Antibody recognition of an Imm32 family immunity protein

A phenylalanine, followed by a proline, stood in a loop of the target, an Imm32 family immunity protein from Actinomycetes. The starting antibody Fv met this pair with both chains and also reached a nearby helix and strands. All structures and outcomes here were computed from models of the interface, not measured.

Target sequence: MKVLRGTEYRELEISGSRAELQALGQALQSGEGQIDVPKDPNPEPYDSSLSRIDFRVTSGKITMSTTGETLKIQGAQEFFAVLADHIESFGAEADLDSHIHIDYFPGHDYLTEGSESLVLCFDKATQAAPDESRTA

Starting Fv: VH: QVQLQQPGAELVKPGASVKLSCKASGYRFAHYSMNWVKQRPGQGLEWIGNINIPDGEANYNEKFKRKATLTVDTSSSTAYMQLSSLTSDDSAVYYCVRIYSGYLYRWYWGQGTLVTVSA VL: DIVMTQAAPSVSVTPGESVSISCRSSKSLLNSHGNNRLYWFLQRPGQSPQLLIYRASDRASGVPDRFSGSGSGTAFTLRISRVEAEDVGVYYCLQNLELPFTFGAGTKLELK

The two are predicted to dock like this:
């Protein structure tokens, strides 16, 4: 599982296998924790690869931000539950060539205006392999 | 999967009120906002407002602030919009809409309720 | 409120050819993350609206690649190539940069 970041527009990409994205969603349910991730030496088209995700229960809607090589996620427990559900469902059910955008808009269910944006997708190895979740 | 069920039609008299329902299924109702949209014949689409169910806050288009009241019943997974002091200008199709920014990036629309205001 | 203008109330196209539908906004729809808060919907006769394009240029799930969105800021275009009979309906643009969310008046696509 990798976390890439583009600085100009403060956009994040998280990519992984089905199992890794489901595990991320499950971990975010509690709102407290940390996950180490490997750095990608070739982060293009993004300009950096992060090494850690930290998440912490605070108040209000979810804010995603970056400090050094760490993605920080914070907000109230009820909003972590919504974010976690989206990520877990994507990992379990999405087509391997699909992606989601978690971008702020006014009245967003769980995201603050100040948050970095997020794209979720499957990693290249997973996209190239047969989807075993659909094998009869 | 995700379904938003609305009654097909409501026939009401001028000056009365009507409470439109939108029953949701196939997702965690309490995690998402519900939006309402008006469509008059030949007039296109107008956003009425939304209610963010996790925090209970409603946002209204100023045009509808004295016309519409948005509520939810989380125990029945049902969103409501009450329209008050009905006039012929309120005759329209009213949609409930769930905006989903998840992996399919979809807007889930109910089938709409046709409100007819007539004596 | 942000005014959304679709100058053409209708467009006509020969089946199999291409058509473009324009939408302009009274204010730039580009947010601080560099994405345009602009959506395109198709409402076929007797149906609820269907999302085609989000973020000005991204196709929604299940939308054929003959639909494409372009533009930035205040001017946007929906292009439909190889138009088919199932593409008949009214196309609306929508902004969600600011409340209230506002739609264009719609552009009806007709076949010649």
């Amino acid at each position: 599982m990798k976390v890439l970041r583009g600085t100009e527009y403060r956009e994040l990409e998280i990519s992984g296998s089905r199992a890794e994205l489901q595990a991320l969603g499950q971990a975010l349910q509690s709102g407290e924790g940390q996950i180490d991730v490997p750095k990608d030496p070739n982060p293009e088209p993004y300009d950096s690869s992060l090494s850690r995700i930290d998440f912490r229960v605070t108040s209000g809607k979810i804010t995603m931000s970056t400090t050094g090589e760490t993605l920080k996620i914070q907000g109230a427990q009820e909003f972590f539950a919504v974010l976690a559900d989206h990520i877990e469902s994507f990992g379990a059910e999405a087509d391997l060539d699909s992606h989601i955008h978690i971008d702020y808009f006014p009245g967003h269910d769980y995201l603050t205006e100040g948050s970095e944006s997020l794209v979720l997708c499957f990693d290249k190895a997973t996209q190239a392999a047969p989807d075993e979740s659909r094998t009869a | 999967q995700v379904q938003l069920q609305q009654p097909g039609a409501e026939l009401v008299k001028p000056g009365a009120s009507v409470k439109l329902s939108c029953k949701a299924s196939g997702y965690r109702f309490a995690h998402y906002s519900m939006n309402w949209v008006k469509q008059r014949p030949g007039q296109g689409l107008e956003w009425i407002g939304n209610i963010n169910i996790p925090d209970g806050e409603a946002n209204y288009n100023e045009k509808f602030k004295r016309k519409a009241t948005l509520t939810v019943d989380t125990s029945s997974s049902t969103a409501y919009m009450q329209l008050s002091s009905l006039t012929s200008d309120d005759s329209a199709v009213y949609y409930c809409v769930r905006i989903y920014s998840g992996y399919l990036y979809r807007w889930y629309w109910g089938q709409g309720t046709l409100v007819t205001v007539s004596a | 409120d942000i005014v959304m203008t679709q100058a053409a109330p209708s467009v006509s196209v020969t089946p199999g050819e291409s058509v473009s539908i324009s939408c302009r906004s009274s204010k730039s729809l580009l947010n601080s993350h560099g994405n345009n808060r602009l959506y395109w919907f198709l409402q076929r006769p007797g149906q609820s609206p269907q999302l085609l394009i989000y973020r000005a240029s991204d196709r929604a799930s299940g939308v054929p690649d003959r639909f494409s969105g372009s533009g930035s800021g205040t001017a946007f275009t929906l292009r439909i190539s190889r138009v088919e009979a199932e593409d008949v309906g009214v196309y609306y643009c929508l902004q969600n940069l600011e409340l209230p969310f506002t739609f264009g008046a719609g552009t009806k696509l007709e076949l010649k």

Numbering runs sequentially along each chain. The starting Fv was the running best until a design displaced it.

The first design carried light-chain His33→Phe. In CDR-L1, the histidine had hydrogen-bonded to the backbone of target Tyr9 and Ser115 and rested against Arg10 and Glu116. The complex was predicted to be looser than with the running best. Phenylalanine kept only the Arg10 contact, probably suffering because its ring cannot make those hydrogen bonds.

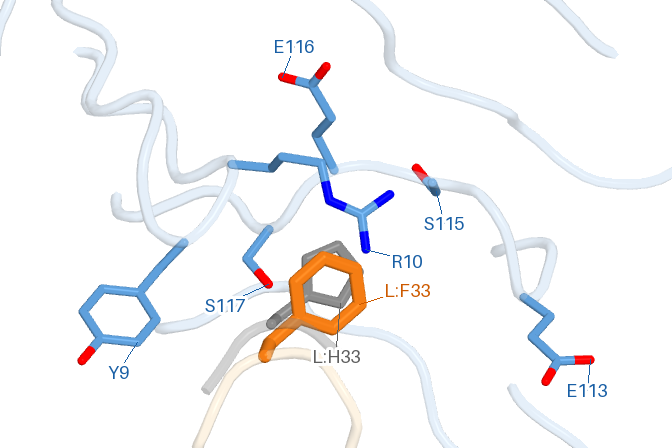
Light-chain His33→Phe near target Tyr9, Arg10, Ser115 and Glu116, with the old side chain gray, the new one orange and target residues blue. These views use one predicted model apiece and draw its polar contacts as dashes; the text counts only contacts that most of the models share.

Heavy-chain Ser33→Met replaced a CDR-H1 serine whose side chain and backbone both hydrogen-bonded to target Asp109. In the model, it seemed to disfavor complex formation. Methionine kept the backbone bond and lay against target Phe105, His108 and Asp109, but the added packing apparently could not replace a hydroxyl paired with a carboxylate.

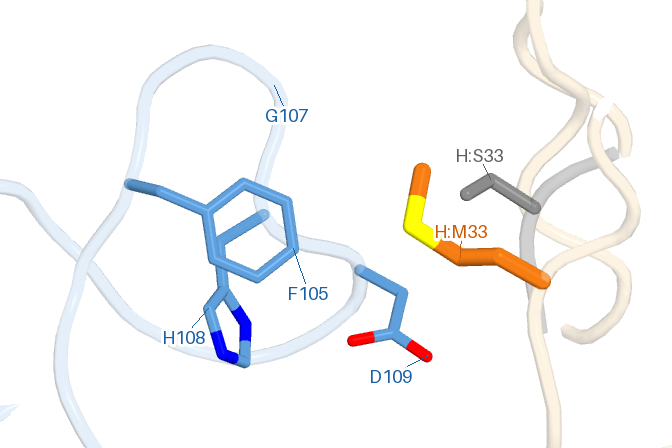
Heavy-chain Ser33→Met near target Phe105, His108 and Asp109.

Next came heavy-chain Tyr32→Glu. The tyrosine had hydrogen-bonded to target His86 and packed against it and Asp109. This variant was expected to bind worse. Those contacts disappeared, and the glutamate sat close to target Asp109, where like charges presumably repelled.

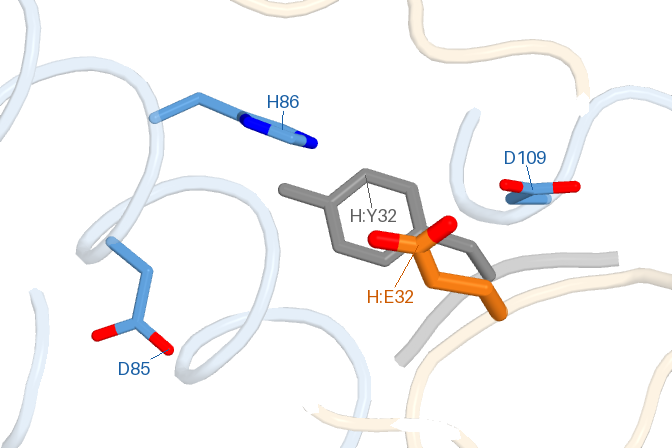
Heavy-chain Tyr32→Glu near target Asp85, His86 and Asp109.

Heavy-chain Asn50→Arg altered a CDR-H2 residue that only grazed target Gly107. It left predicted binding much as it was and was not kept. Arginine packed against target Gly107 and hydrogen-bonded to its backbone, but also approached target Lys61, whose positive charge may have cancelled the gain.

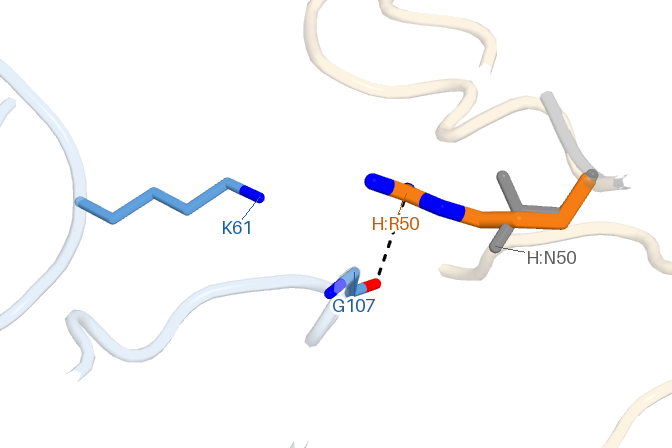
Heavy-chain Asn50→Arg near target Lys61 and Gly107.

Light-chain Asp58→Ser shortened a CDR-L2 residue that brushed target His101. The modelled complex was likely no different in strength, so the running best stood. Serine found no lasting partner, suggesting that little had depended on this peripheral contact.

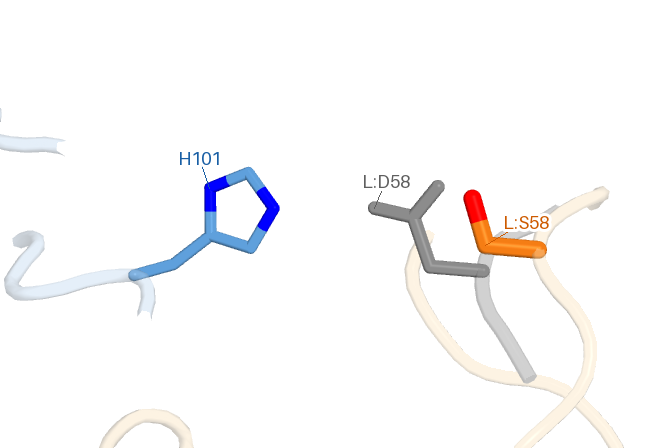
Light-chain Asp58→Ser near target His101.

Light-chain Arg55→Lys changed a residue that packed against and hydrogen-bonded to target His101 and formed a salt bridge with Asp103. It seemed to leave predicted complex formation unaffected and was set aside. Lysine retained only the hydrogen bond, so the salt bridge and packing were apparently dispensable here.

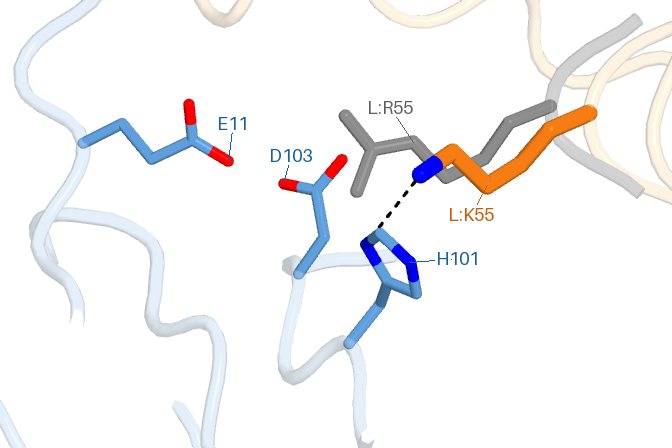
Light-chain Arg55→Lys near target Glu11, His101 and Asp103.

Light-chain Ser32→Thr added a methyl group to a residue in faint contact with target Tyr9. The variant was predicted to bind about equally and was not adopted. Threonine merely skimmed target Tyr9 and Arg10, probably too lightly to matter.

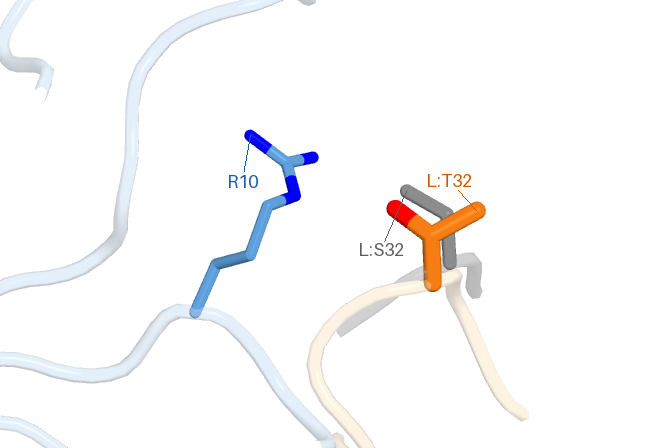
Light-chain Ser32→Thr near target Arg10.

The next design combined light-chain Gly34→Leu/Arg37→Ile. The glycine had lain at the fringe of target Tyr9, and the arginine had formed a salt bridge with Asp103. The pair greatly weakened predicted binding. The antibody could not be placed reliably on the target, so no contacts explained the result. Two hydrophobic substitutions may have distorted CDR-L1, but neither could be singled out.

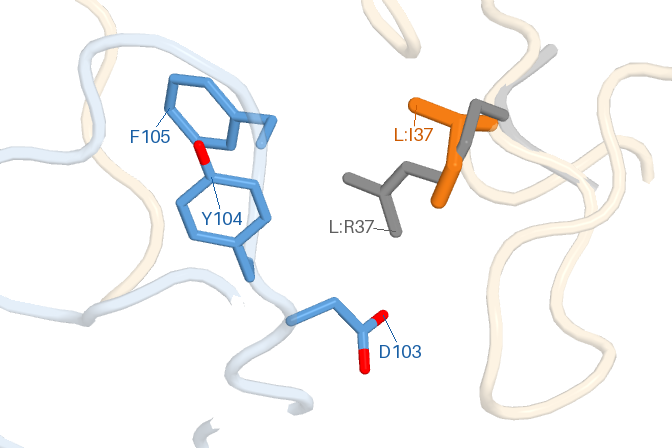
Light-chain Arg37→Ile near target Asp103, Tyr104 and Phe105.

Heavy-chain Asn50→Asp put a negative charge in place of the amide that grazed target Gly107. The complex was computed to be looser. Aspartate made the same marginal contact, which left the loss unexplained, although an acid might be unwelcome beside a target loop that already carried aspartates.

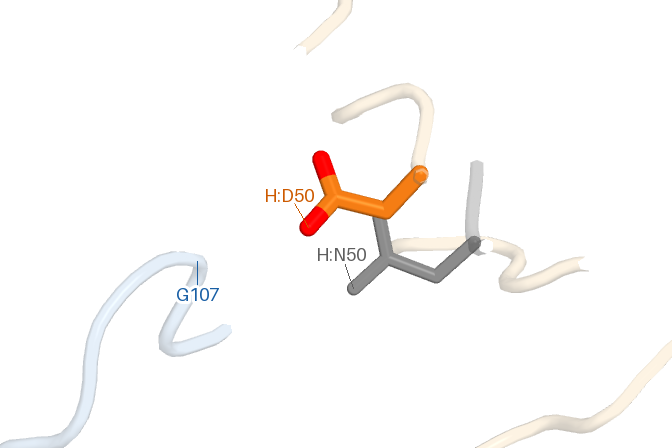
Heavy-chain Asn50→Asp near target Gly107.

Heavy-chain Ser101→Glu/light-chain Arg37→Met followed. The CDR-H3 serine had lightly touched target His86, Ile100, His101, His108 and Tyr110, while the arginine paired with Asp103. Together the mutations seemed to favor complex formation in the model, and this design became the running best. Glutamate only brushed target His86, His101 and Phe105, and methionine Tyr104 and Phe105. Light-chain Asn31 and His33, however, now hydrogen-bonded to target Asp103, while light-chain His33 lost its bond to target Tyr9. This rearrangement may have helped, but the design could not separate the two mutations.

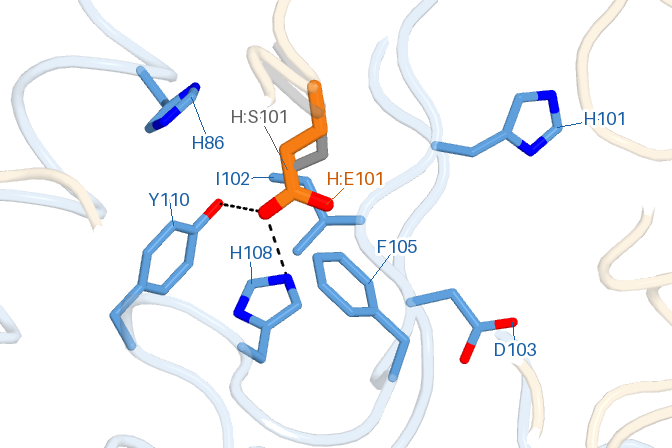
Heavy-chain Ser101→Glu near target His86, His101, Phe105 and His108.

On that background came heavy-chain Ser33→Phe/Tyr103→His. The serine had hydrogen-bonded to target Asp109, and the CDR-H3 tyrosine had covered helical Phe90, Glu93 and Ala94, hydrogen-bonding to Glu93. The variant was predicted to bind worse. Phenylalanine lost the bonds to target Asp109 and leaned on Gly107, while the smaller histidine reached only Ser89 and Phe90. Either change could have been responsible.

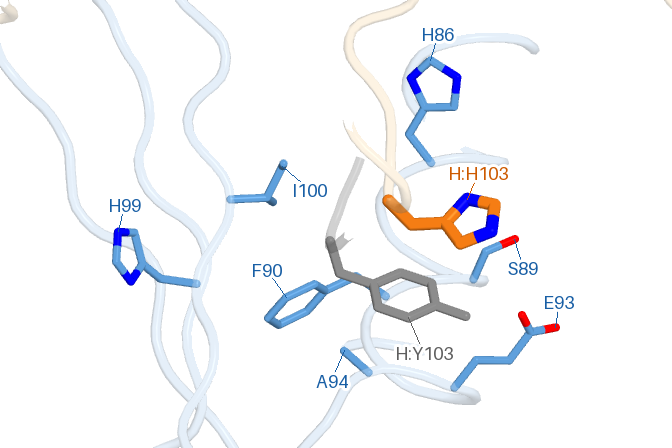
Heavy-chain Tyr103→His near target Ser89, Phe90, Glu93 and Ala94.

Light-chain His33→Asn replaced a ring that by now rested on target Arg10, Asp103 and Ser117, with hydrogen bonds to Asp103 and the Ser115 backbone. The mutation strengthened predicted binding and was carried into the running best. Asparagine preserved those bonds and added one to target Arg10. A compact amide that both donates and accepts plausibly suited this mixed-charge patch, where phenylalanine could do neither.

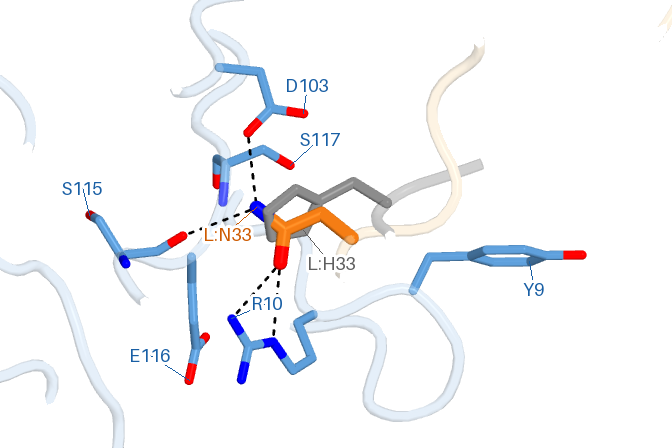
Light-chain His33→Asn near target Arg10, Asp103, Ser115 and Ser117.

Light-chain Phe101→Asn removed a CDR-L3 ring packed against target Phe105 and Pro106. The complex was predicted to be far looser. Asparagine made no sustained contact with the target, and new hydrogen bonds elsewhere did not compensate. The nonpolar pair probably needed a broad hydrophobic partner.

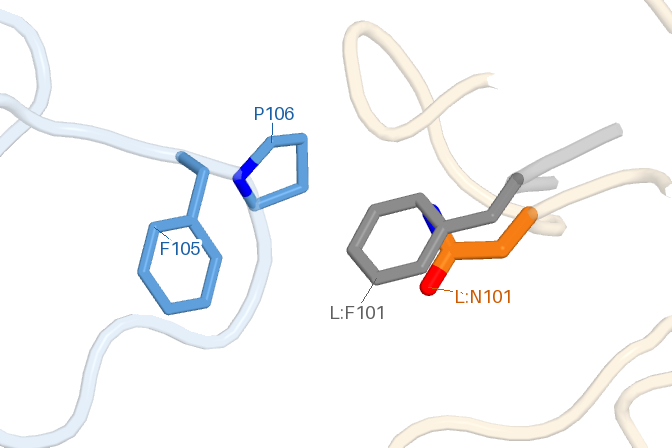
Light-chain Phe101→Asn near target Phe105 and Pro106.

Light-chain Met37→Arg restored the original residue where methionine had come to pack against target Phe105. It seemed to favor the modelled complex, and the design became the running best. Arginine also lay against target Phe105, without recovering its salt bridge. Elsewhere, heavy-chain Tyr105 engaged target Ile100 and the His101 backbone, and light-chain Ser32 bonded to target Arg10. These shifts, or attraction between cation and aromatic ring, may explain the gain. Methionine was evidently unnecessary on this background.

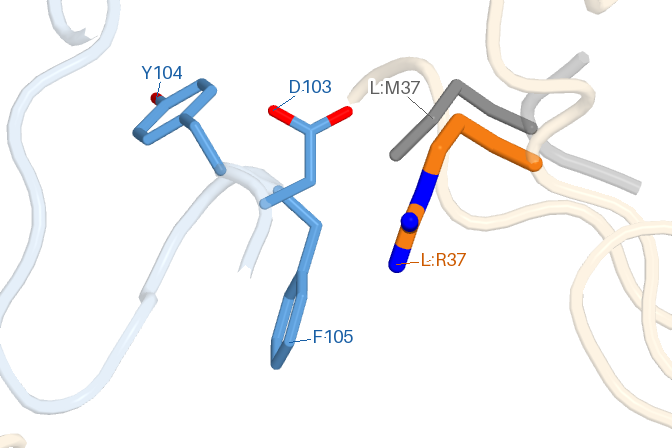
Light-chain Met37→Arg near target Asp103, Tyr104 and Phe105.

Heavy-chain Glu101→Asn shortened and neutralized a residue that only skimmed target His86 and Phe105. The variant was expected to bind far worse. Asparagine's own contacts, with target Ile102, Phe105 and His108, were just as faint, but heavy-chain Ile99 lost target Phe105, and heavy-chain Tyr100 lost target His86 and Ser89. Glutamate may have helped position CDR-H3, perhaps through attraction to the nearby target histidines, though its direct contacts did not establish this.

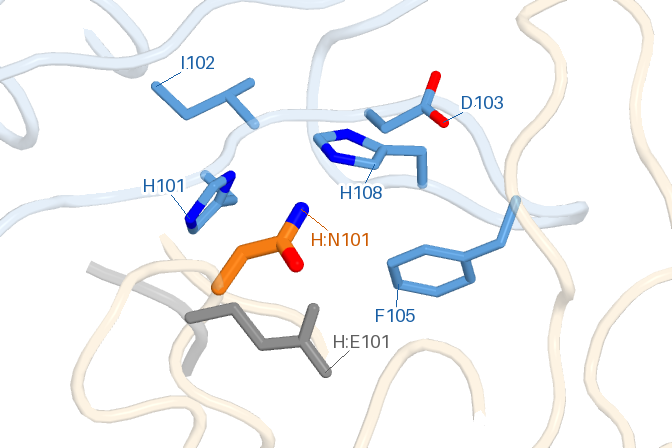
Heavy-chain Glu101→Asn near target His101, Ile102, Phe105 and His108.

The best design overall carried heavy-chain Ser101→Glu/light-chain His33→Asn, with light-chain Arg37 restored. It was predicted to bind far better than the starting Fv, through a confidently modelled interface.

Final Fv: VH: QVQLQQPGAELVKPGASVKLSCKASGYRFAHYSMNWVKQRPGQGLEWIGNINIPDGEANYNEKFKRKATLTVDTSSSTAYMQLSSLTSDDSAVYYCVRIYEGYLYRWYWGQGTLVTVSA VL: DIVMTQAAPSVSVTPGESVSISCRSSKSLLNSNGNNRLYWFLQRPGQSPQLLIYRASDRASGVPDRFSGSGSGTAFTLRISRVEAEDVGVYYCLQNLELPFTFGAGTKLELK

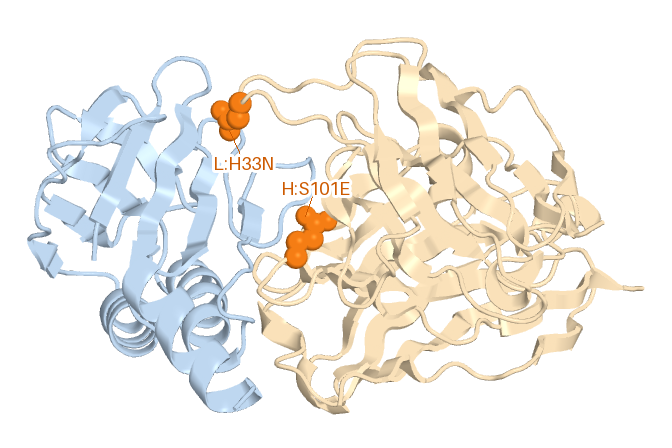
The final complex, with the target pale blue, the binder pale orange and side chains that differ from the start as orange spheres.

For this target, the predictions favored an aromatic ring at light-chain 101 against target Phe105 and Pro106, with light-chain Arg37 alongside. They favored a small hydroxyl at heavy-chain 33 for target Asp109, tyrosine at heavy-chain 32 against target His86, and an amide at light-chain 33 among target Arg10, Asp103 and Ser115. Glutamate was preferred at heavy-chain 101 despite its light contacts. Heavy-chain Tyr103 covered the target helix, though it was never changed alone. Light-chain 32, 55 and 58 tolerated modest substitutions. The predictions argued against acids at heavy-chain 32 and 50, asparagine at position 101 of either chain, and hydrophobic bulk at position 33 of either chain or at light-chain 34 and 37 together.